# Editing a minibinder against ribosomal protein bL9

The target was large ribosomal subunit protein bL9 from Armatimonadota.

Target sequence: MKVILTRDVPKLGQDGDIVNVADGYARNYLFPRRLAVLAHGAALKQHQARLAREKERGAQALEEAKRQAEKLNGAELEIIVKTSPNSTRLFGSVTEADVAEQIQQKFGITVDKRKIGLVDPIRTTGRYEIGVRLHPEVRAQFVLYVLTEEQRAEREKERQAAASGETANAETAAAN

Starting minibinder: SREEREAFRIVAELVRKLKAERVRFKRFKDGFRFVLDFPDGSYITIDVRRVRGLWSFRIEEFRRQ

Computed backbone of the complex, before any changes:
């Protein structure tokens, strides 16, 4: 007798498997316990349609995660923070929730904050390489700058000087 | 260096908060790595590098199954 399992059955198969079993086993154990249904006609068709829908949903989720990863991989995000004078220490911290909010604002991507690889809330300004799990098979890595307004301004000035060659002159003048 | 003291401060806070059993340290030309070992066999790596005038941090956790 061919049956469709409706739950995991140890040593027999998983939910959704089609297996051949002894008729008595099906009638006296599987069917009474709602562990399987007979694999014929409309039941088989409905089972196959269900599997096709699940496969399609899984494929769509994977493709969406890949698109999200393309946007996030190599991206640079900024969070502007405040510190006490002459310190790199934040008054508070930057959490997974704060990072998720920035991802949403910049890319329109909603990320589960528990999937952001931030081991501990950030309490010091700096550059942070952060991973995010978008799907069991899809990860992305991006850079987060946690900067004071002054640090952002200084970074922008350095970027501008590098584009014009002024950084070398400024470094020489500072050294003199 | 001041930046090295800041990195050590981050590690010290994590050690206290997370109750690491052992801290390992290795220096490279462009930075350093800390490894925080835990009794359950999991560990955290903290990679610190100098990138364009900023210290860059990569902090990752590795768990036993």

All structures and changes in binding described here came from prediction rather than measurement.

## Design 1: E61M

For binding to the target, E61M was predicted to be inconsequential. Glu61, on the binder's fourth strand, only grazed the target's Val119, and methionine did no more, despite being a more natural partner for valine. Elsewhere, binder Glu6 gained contacts with target Ser87 and Thr88, while binder Arg49 lost its salt bridge to target Glu129. The starting sequence remained the template, the best design so far and the basis for the next edit.

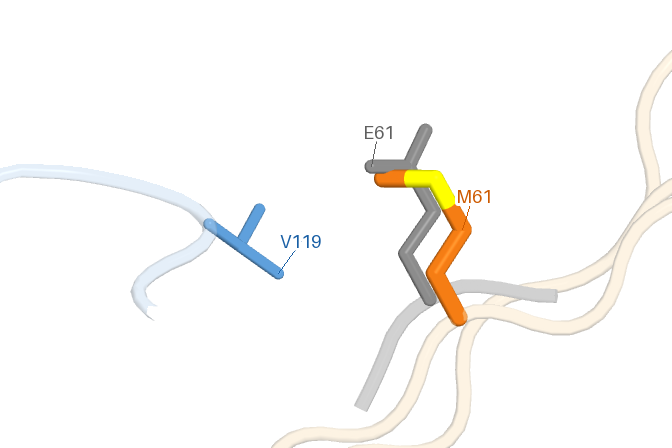
E61M beside the target's Val119, with the old side chain in gray, the new one in orange and the target residue in blue. Each close-up shows one of several predicted models, with close polar atoms joined by dashes; the text follows the consensus of the predictions, so the two can differ.

## Design 2: R52W/F57V

R52W/F57V was flagged as probably binding far more loosely than the template. Arg52, in a binder loop, had only brushed the target's Glu158. Phe57, on the binder's fourth strand, had rested against target Tyr128 and formed backbone hydrogen bonds with target Arg127 and Glu129. The edited binder could not be placed reliably on the target, so its new contacts were unknown. Phe57 had more to lose, but this design could not separate the edits. Neither was kept.

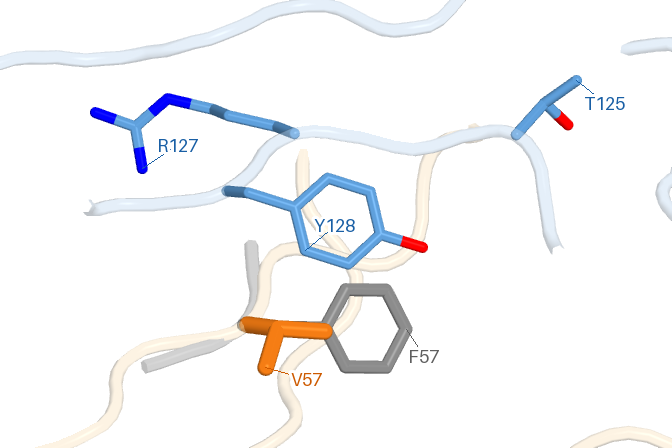
F57V with the target's Thr125, Arg127 and Tyr128.

## Design 3: F57V

Modelling F57V alone suggested poorer binding to the target. Valine preserved the backbone hydrogen bonds to target Arg127 and Glu129 and still touched Tyr128. It suits a strand well, but its short side chain probably covered less of the target than the phenyl ring had. The decline was smaller than in the previous design, hinting that R52W had added to the damage there. The template kept Phe57.

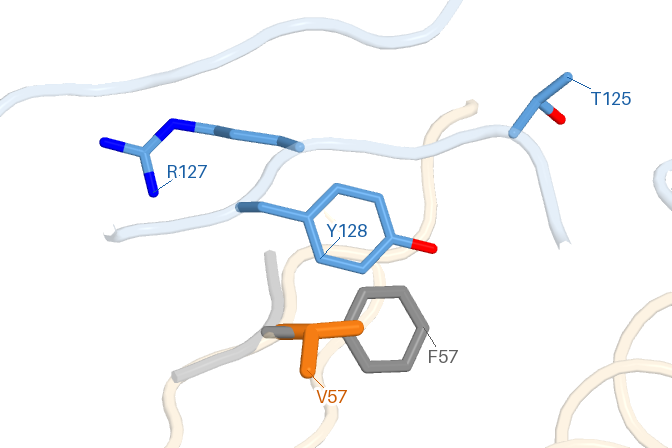
The F57V edit near target residues Thr125, Arg127 and Tyr128.

## Design 4: R58Y

With R58Y applied, predicted binding was reduced. Arg58, on the binder's fourth strand, had lain against the target's Glu129 and formed a salt bridge with it. Tyrosine maintained the packing but had no positive charge to offer the carboxylate. Binder Arg49 also lost its bridge to Glu129, so leaving that acid without a charged partner was a plausible cause. The edit was dropped.

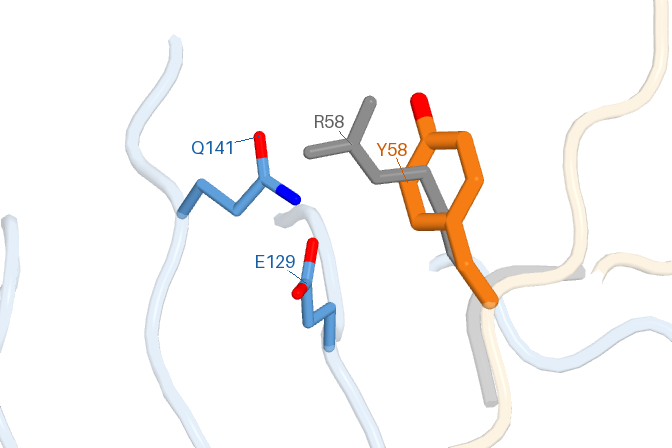
R58Y with the target's Glu129 and Gln141.

## Design 5: E6T/F57E

E6T/F57E greatly weakened computed binding, and no dependable model of the complex emerged. Glu6, on the binder's first helix, had hydrogen-bonded to target Thr88 and leaned on Thr124, which a shorter threonine might struggle to reach. At binder position 57, glutamate put a charge where an aromatic ring had met target Tyr128, and shielding a charge from water is costly. Either edit could have contributed, and both were discarded.

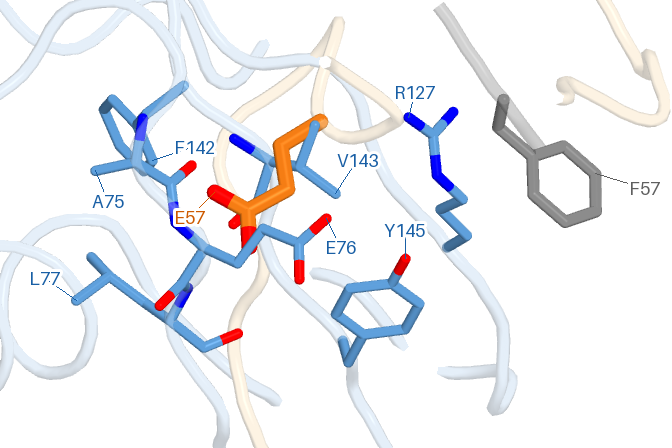
F57E, laid onto the earlier design's pose, with target residues including Arg127, Phe142, Val143 and Tyr145.

## Design 6: F38Y

Per the model, binding after F38Y moved upward relative to the template. Position 38 lay on the binder's second strand, and neither phenylalanine nor tyrosine made lasting contact with the target. The differences appeared elsewhere: binder Leu18 now met target Val119, binder Phe57 reached target Thr124, and binder Arg49 lost both its bridge to target Glu129 and its proximity to the like-charged Arg127.

The added hydroxyl may have subtly adjusted the binder's fold, although the contacts did not establish how. This design became the template.

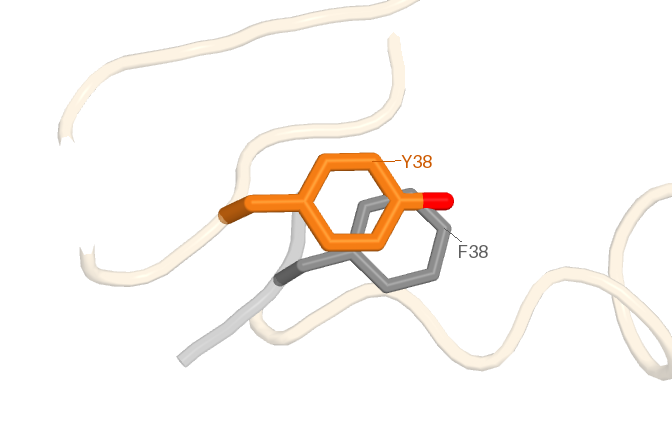
F38Y on the binder, with no target residue near enough to be drawn.

## Design 7: E3V/F57I

For predicted binding, E3V/F57I was harmful. Glu3, on the binder's first helix, had only skimmed the target's terminal Ala175 and Asn176, and valine found no steady partner. Binder Ile57 retained the contact with target Tyr128 and the backbone bond to Arg127, but lost phenylalanine's contact with Thr124 and its backbone bond to Glu129. That looser strand pairing made F57I the likelier cause, without clearing E3V. The template was unchanged.

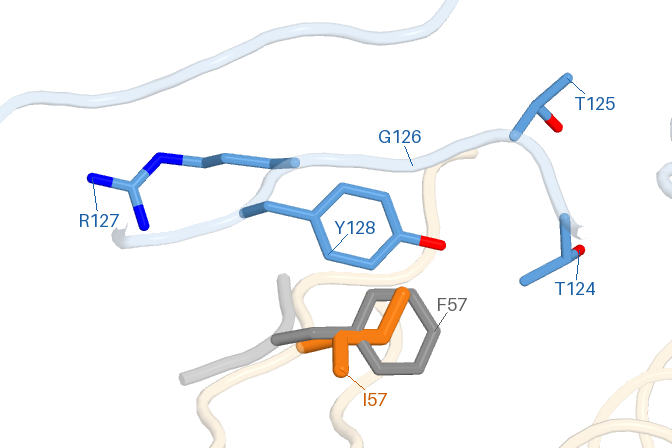
F57I beside the target segment from Thr124 to Tyr128.

## Design 8: R50M/S56Y

R50M/S56Y came out of the prediction as probably looser than the template. Position 50, on the binder's third strand, had no persistent target contact as either arginine or methionine. Ser56, on its fourth strand, had both touched and hydrogen-bonded to target Arg127. Tyrosine still touched it but lost the hydrogen bond, perhaps because its hydroxyl sat much farther from the backbone. That loss might explain the result, though S56Y was never tried alone. Neither edit was carried forward.

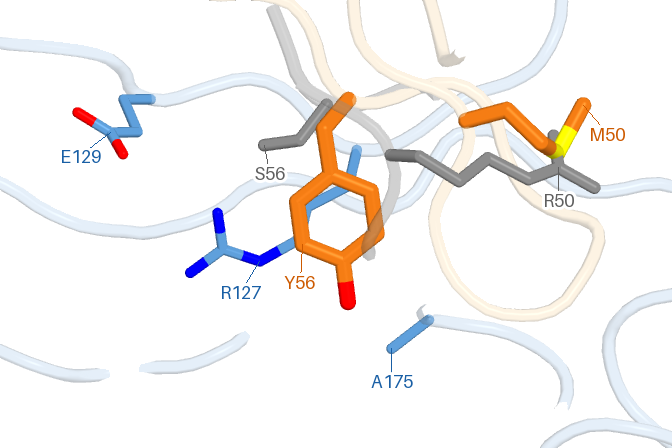
S56Y and R50M with the target's Arg127, Glu129 and Ala175.

## Design 9: I10Q/F57D

Evaluating I10Q/F57D in the model suggested much poorer binding, with no trustworthy placement on the target. Ile10, on the binder's first helix, had joined Phe57 against target Thr124, while Phe57 also covered target Tyr128. Glutamine and aspartate made this hydrophobic patch polar, which plausibly removed much of the benefit of burying it. Their separate effects were unknown, and the template stood.

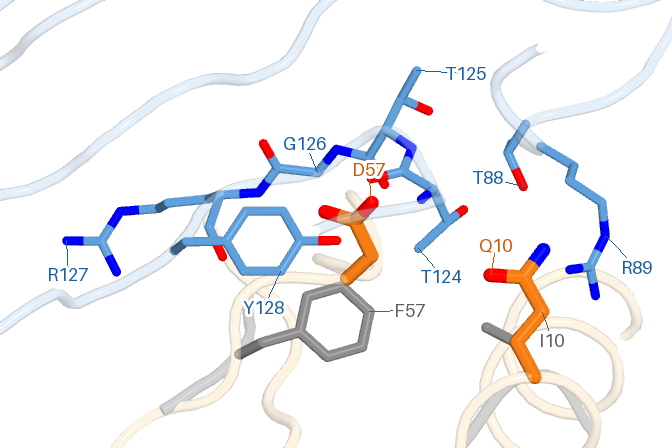
F57D and I10Q, laid onto the earlier design's pose, with the target's Thr88, Arg89 and Thr124 through Tyr128.

## Design 10: F57I/E60Q

With F57I/E60Q applied, binding was expected to fall. Position 60, on the binder's fourth strand, made no sustained target contact before or after. Binder Ile57 again held on to target Tyr128 and the Arg127 backbone while giving up Thr124 and the backbone bond to Glu129. The same losses with a different companion edit strengthened the inference that isoleucine could not stand in for the flat ring. Both edits were set aside.

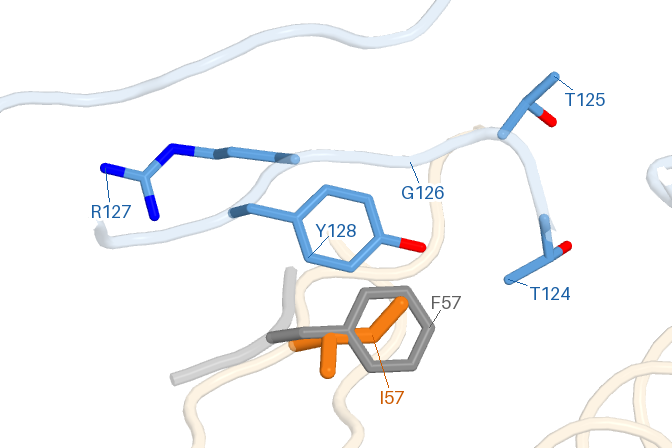
F57I with target residues Thr124, Thr125, Gly126, Arg127 and Tyr128.

## Design 11: L14M/K17R

L14M/K17R greatly strengthened predicted binding. Both positions sat on the binder's first helix, facing the target loop around Asp120. Methionine lay against Asp120 as leucine had. Arginine kept lysine's salt bridge to Asp120, but its packing shifted from that residue to target Arg123, a like charge that had already been close by.

Arginines can stack their flat guanidinium groups despite their charge, especially with an acid nearby, and flexible methionine may have fitted the loop more comfortably. Neither edit was isolated, so the credit belonged to the pair. Both joined F38Y in the new template.

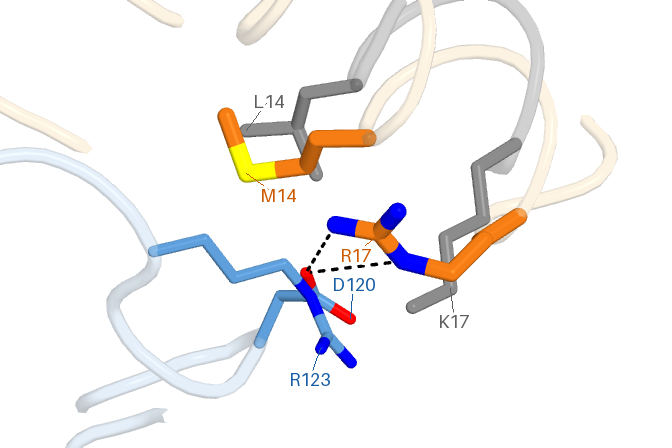
K17R and L14M with the target's Asp120 and Arg123.

## Design 12: E13L/L54H

Per the model, binding after E13L/L54H moved sharply downward. Glu13, on the binder's first helix, had formed a salt bridge with target Arg89, whereas leucine made no stable contact. Leu54, on the binder's fourth strand, had nestled against target Tyr145 and Leu147. The more polar histidine stayed with Tyr145 but traded Leu147 for the target's Arg155. Losing a charge pair and a hydrophobic contact together probably accounted for the drop, in unknown shares. Neither edit was retained.

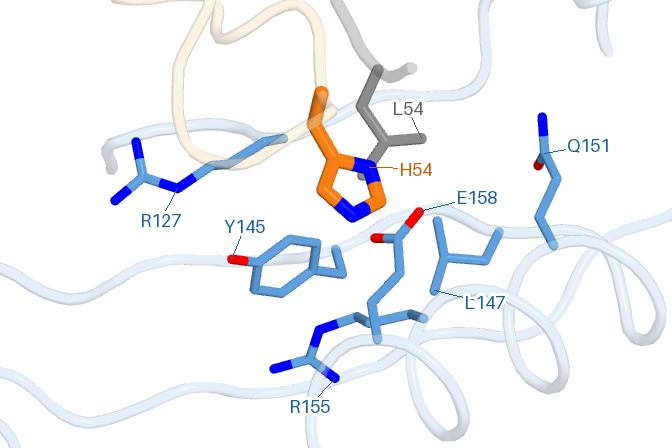
L54H among target residues including Tyr145, Leu147, Gln151 and Arg155.

## Design 13: F57W

For binding to the target, F57W was computed to be detrimental. Tryptophan reproduced phenylalanine's contacts with target Thr124 and Tyr128 and its backbone bonds to Arg127 and Glu129. However, the binder's helix lost packing: Glu6 with target Ser87, Ile10 with target Arg89, and Leu18 with target Val119. The larger ring may have nudged the helix away, suggesting that size mattered as well as aromatic character. Phe57 stayed.

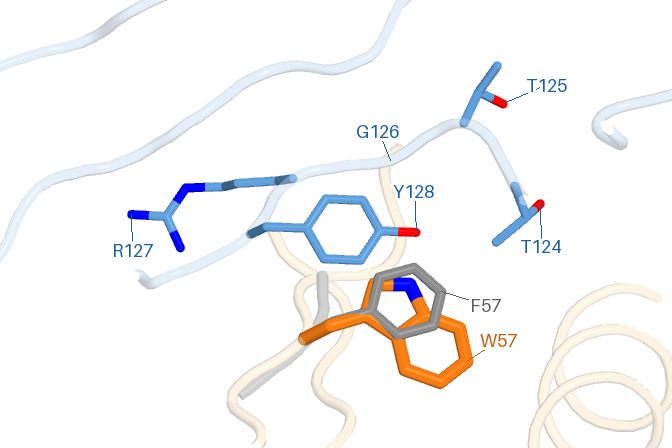
F57W alongside the target's Thr124 through Tyr128.

## Design 14: R52K

R52K was modelled as probably indistinguishable from the template in binding. Lysine preserved the positive charge in this binder loop and, like arginine, made only glancing contact with target Glu158. With so little interaction, the shape of the side chain apparently mattered little. The edit was not adopted.

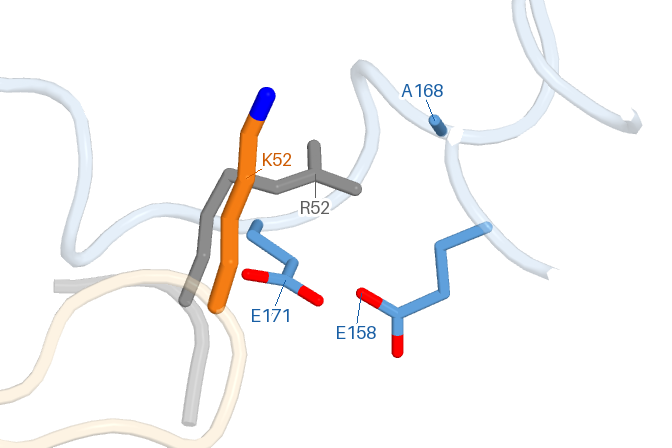
R52K with the target's Glu158, Ala168 and Glu171.

## Design 15: R52N

The prediction for R52N suggested essentially unchanged binding. Asparagine was shorter and neutral, yet it brushed target Glu158 much as arginine had. The charge at binder position 52 therefore seemed to contribute little, and the template kept Arg52.

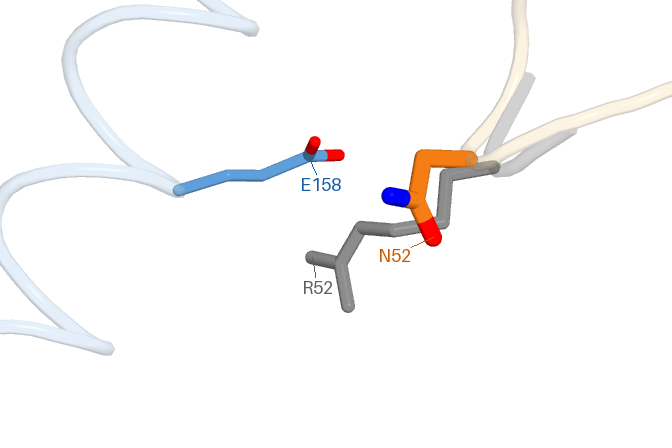
R52N near the target's Glu158.

## The best design and what the target wants

The best was design 11, carrying L14M/K17R/F38Y. It was predicted to bind far better than the starting minibinder, with a confidently modelled interface.

Final sequence: SREEREAFRIVAEMVRRLKAERVRFKRFKDGFRFVLDYPDGSYITIDVRRVRGLWSFRIEEFRRQ

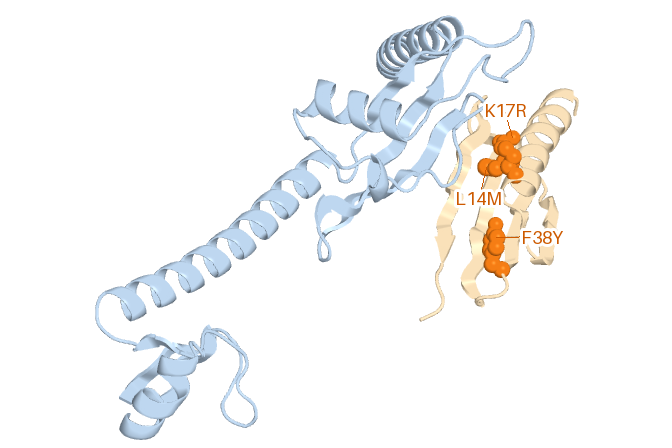
The whole final complex, with the target in pale blue, the binder in pale orange and the side chains that differ from the start as orange spheres.

The predictions favored a binder that paired a strand with the target's own, through backbone hydrogen bonds from binder Trp55 to target Arg127 and from binder Phe57 to target Arg127 and Glu129. Position 57 did best as phenylalanine, lying against target Thr124 and Tyr128. Along the same strand, the models favored a positive Arg58 opposite target Glu129. Paired edits also pointed, less firmly, to a small hydrogen-bonding Ser56 at target Arg127 and a hydrophobic Leu54 against target Tyr145 and Leu147.

The binder's helix covered the target's loops, with Glu6 hydrogen-bonding to target Ser87 and Thr88, nonpolar Ile10 against target Arg89 and Thr124, and acidic Glu13 paired with Arg89. The largest predicted gain came from binder Met14 and Arg17 together, facing target Asp120 and Arg123. Binder Leu18, Ile44 and Ile59 gave target Val119 a hydrophobic surround, while binder Tyr38 appeared to help indirectly.

The predictions tolerated methionine at binder position 61 and lysine or asparagine at 52, without rewarding them. They argued against shrinking, enlarging or charging Phe57, removing the salt bridges at binder positions 13 and 58, adding bulk at 56, and making 10 or 54 polar, though of these only F57V, F57W and R58Y were tested alone.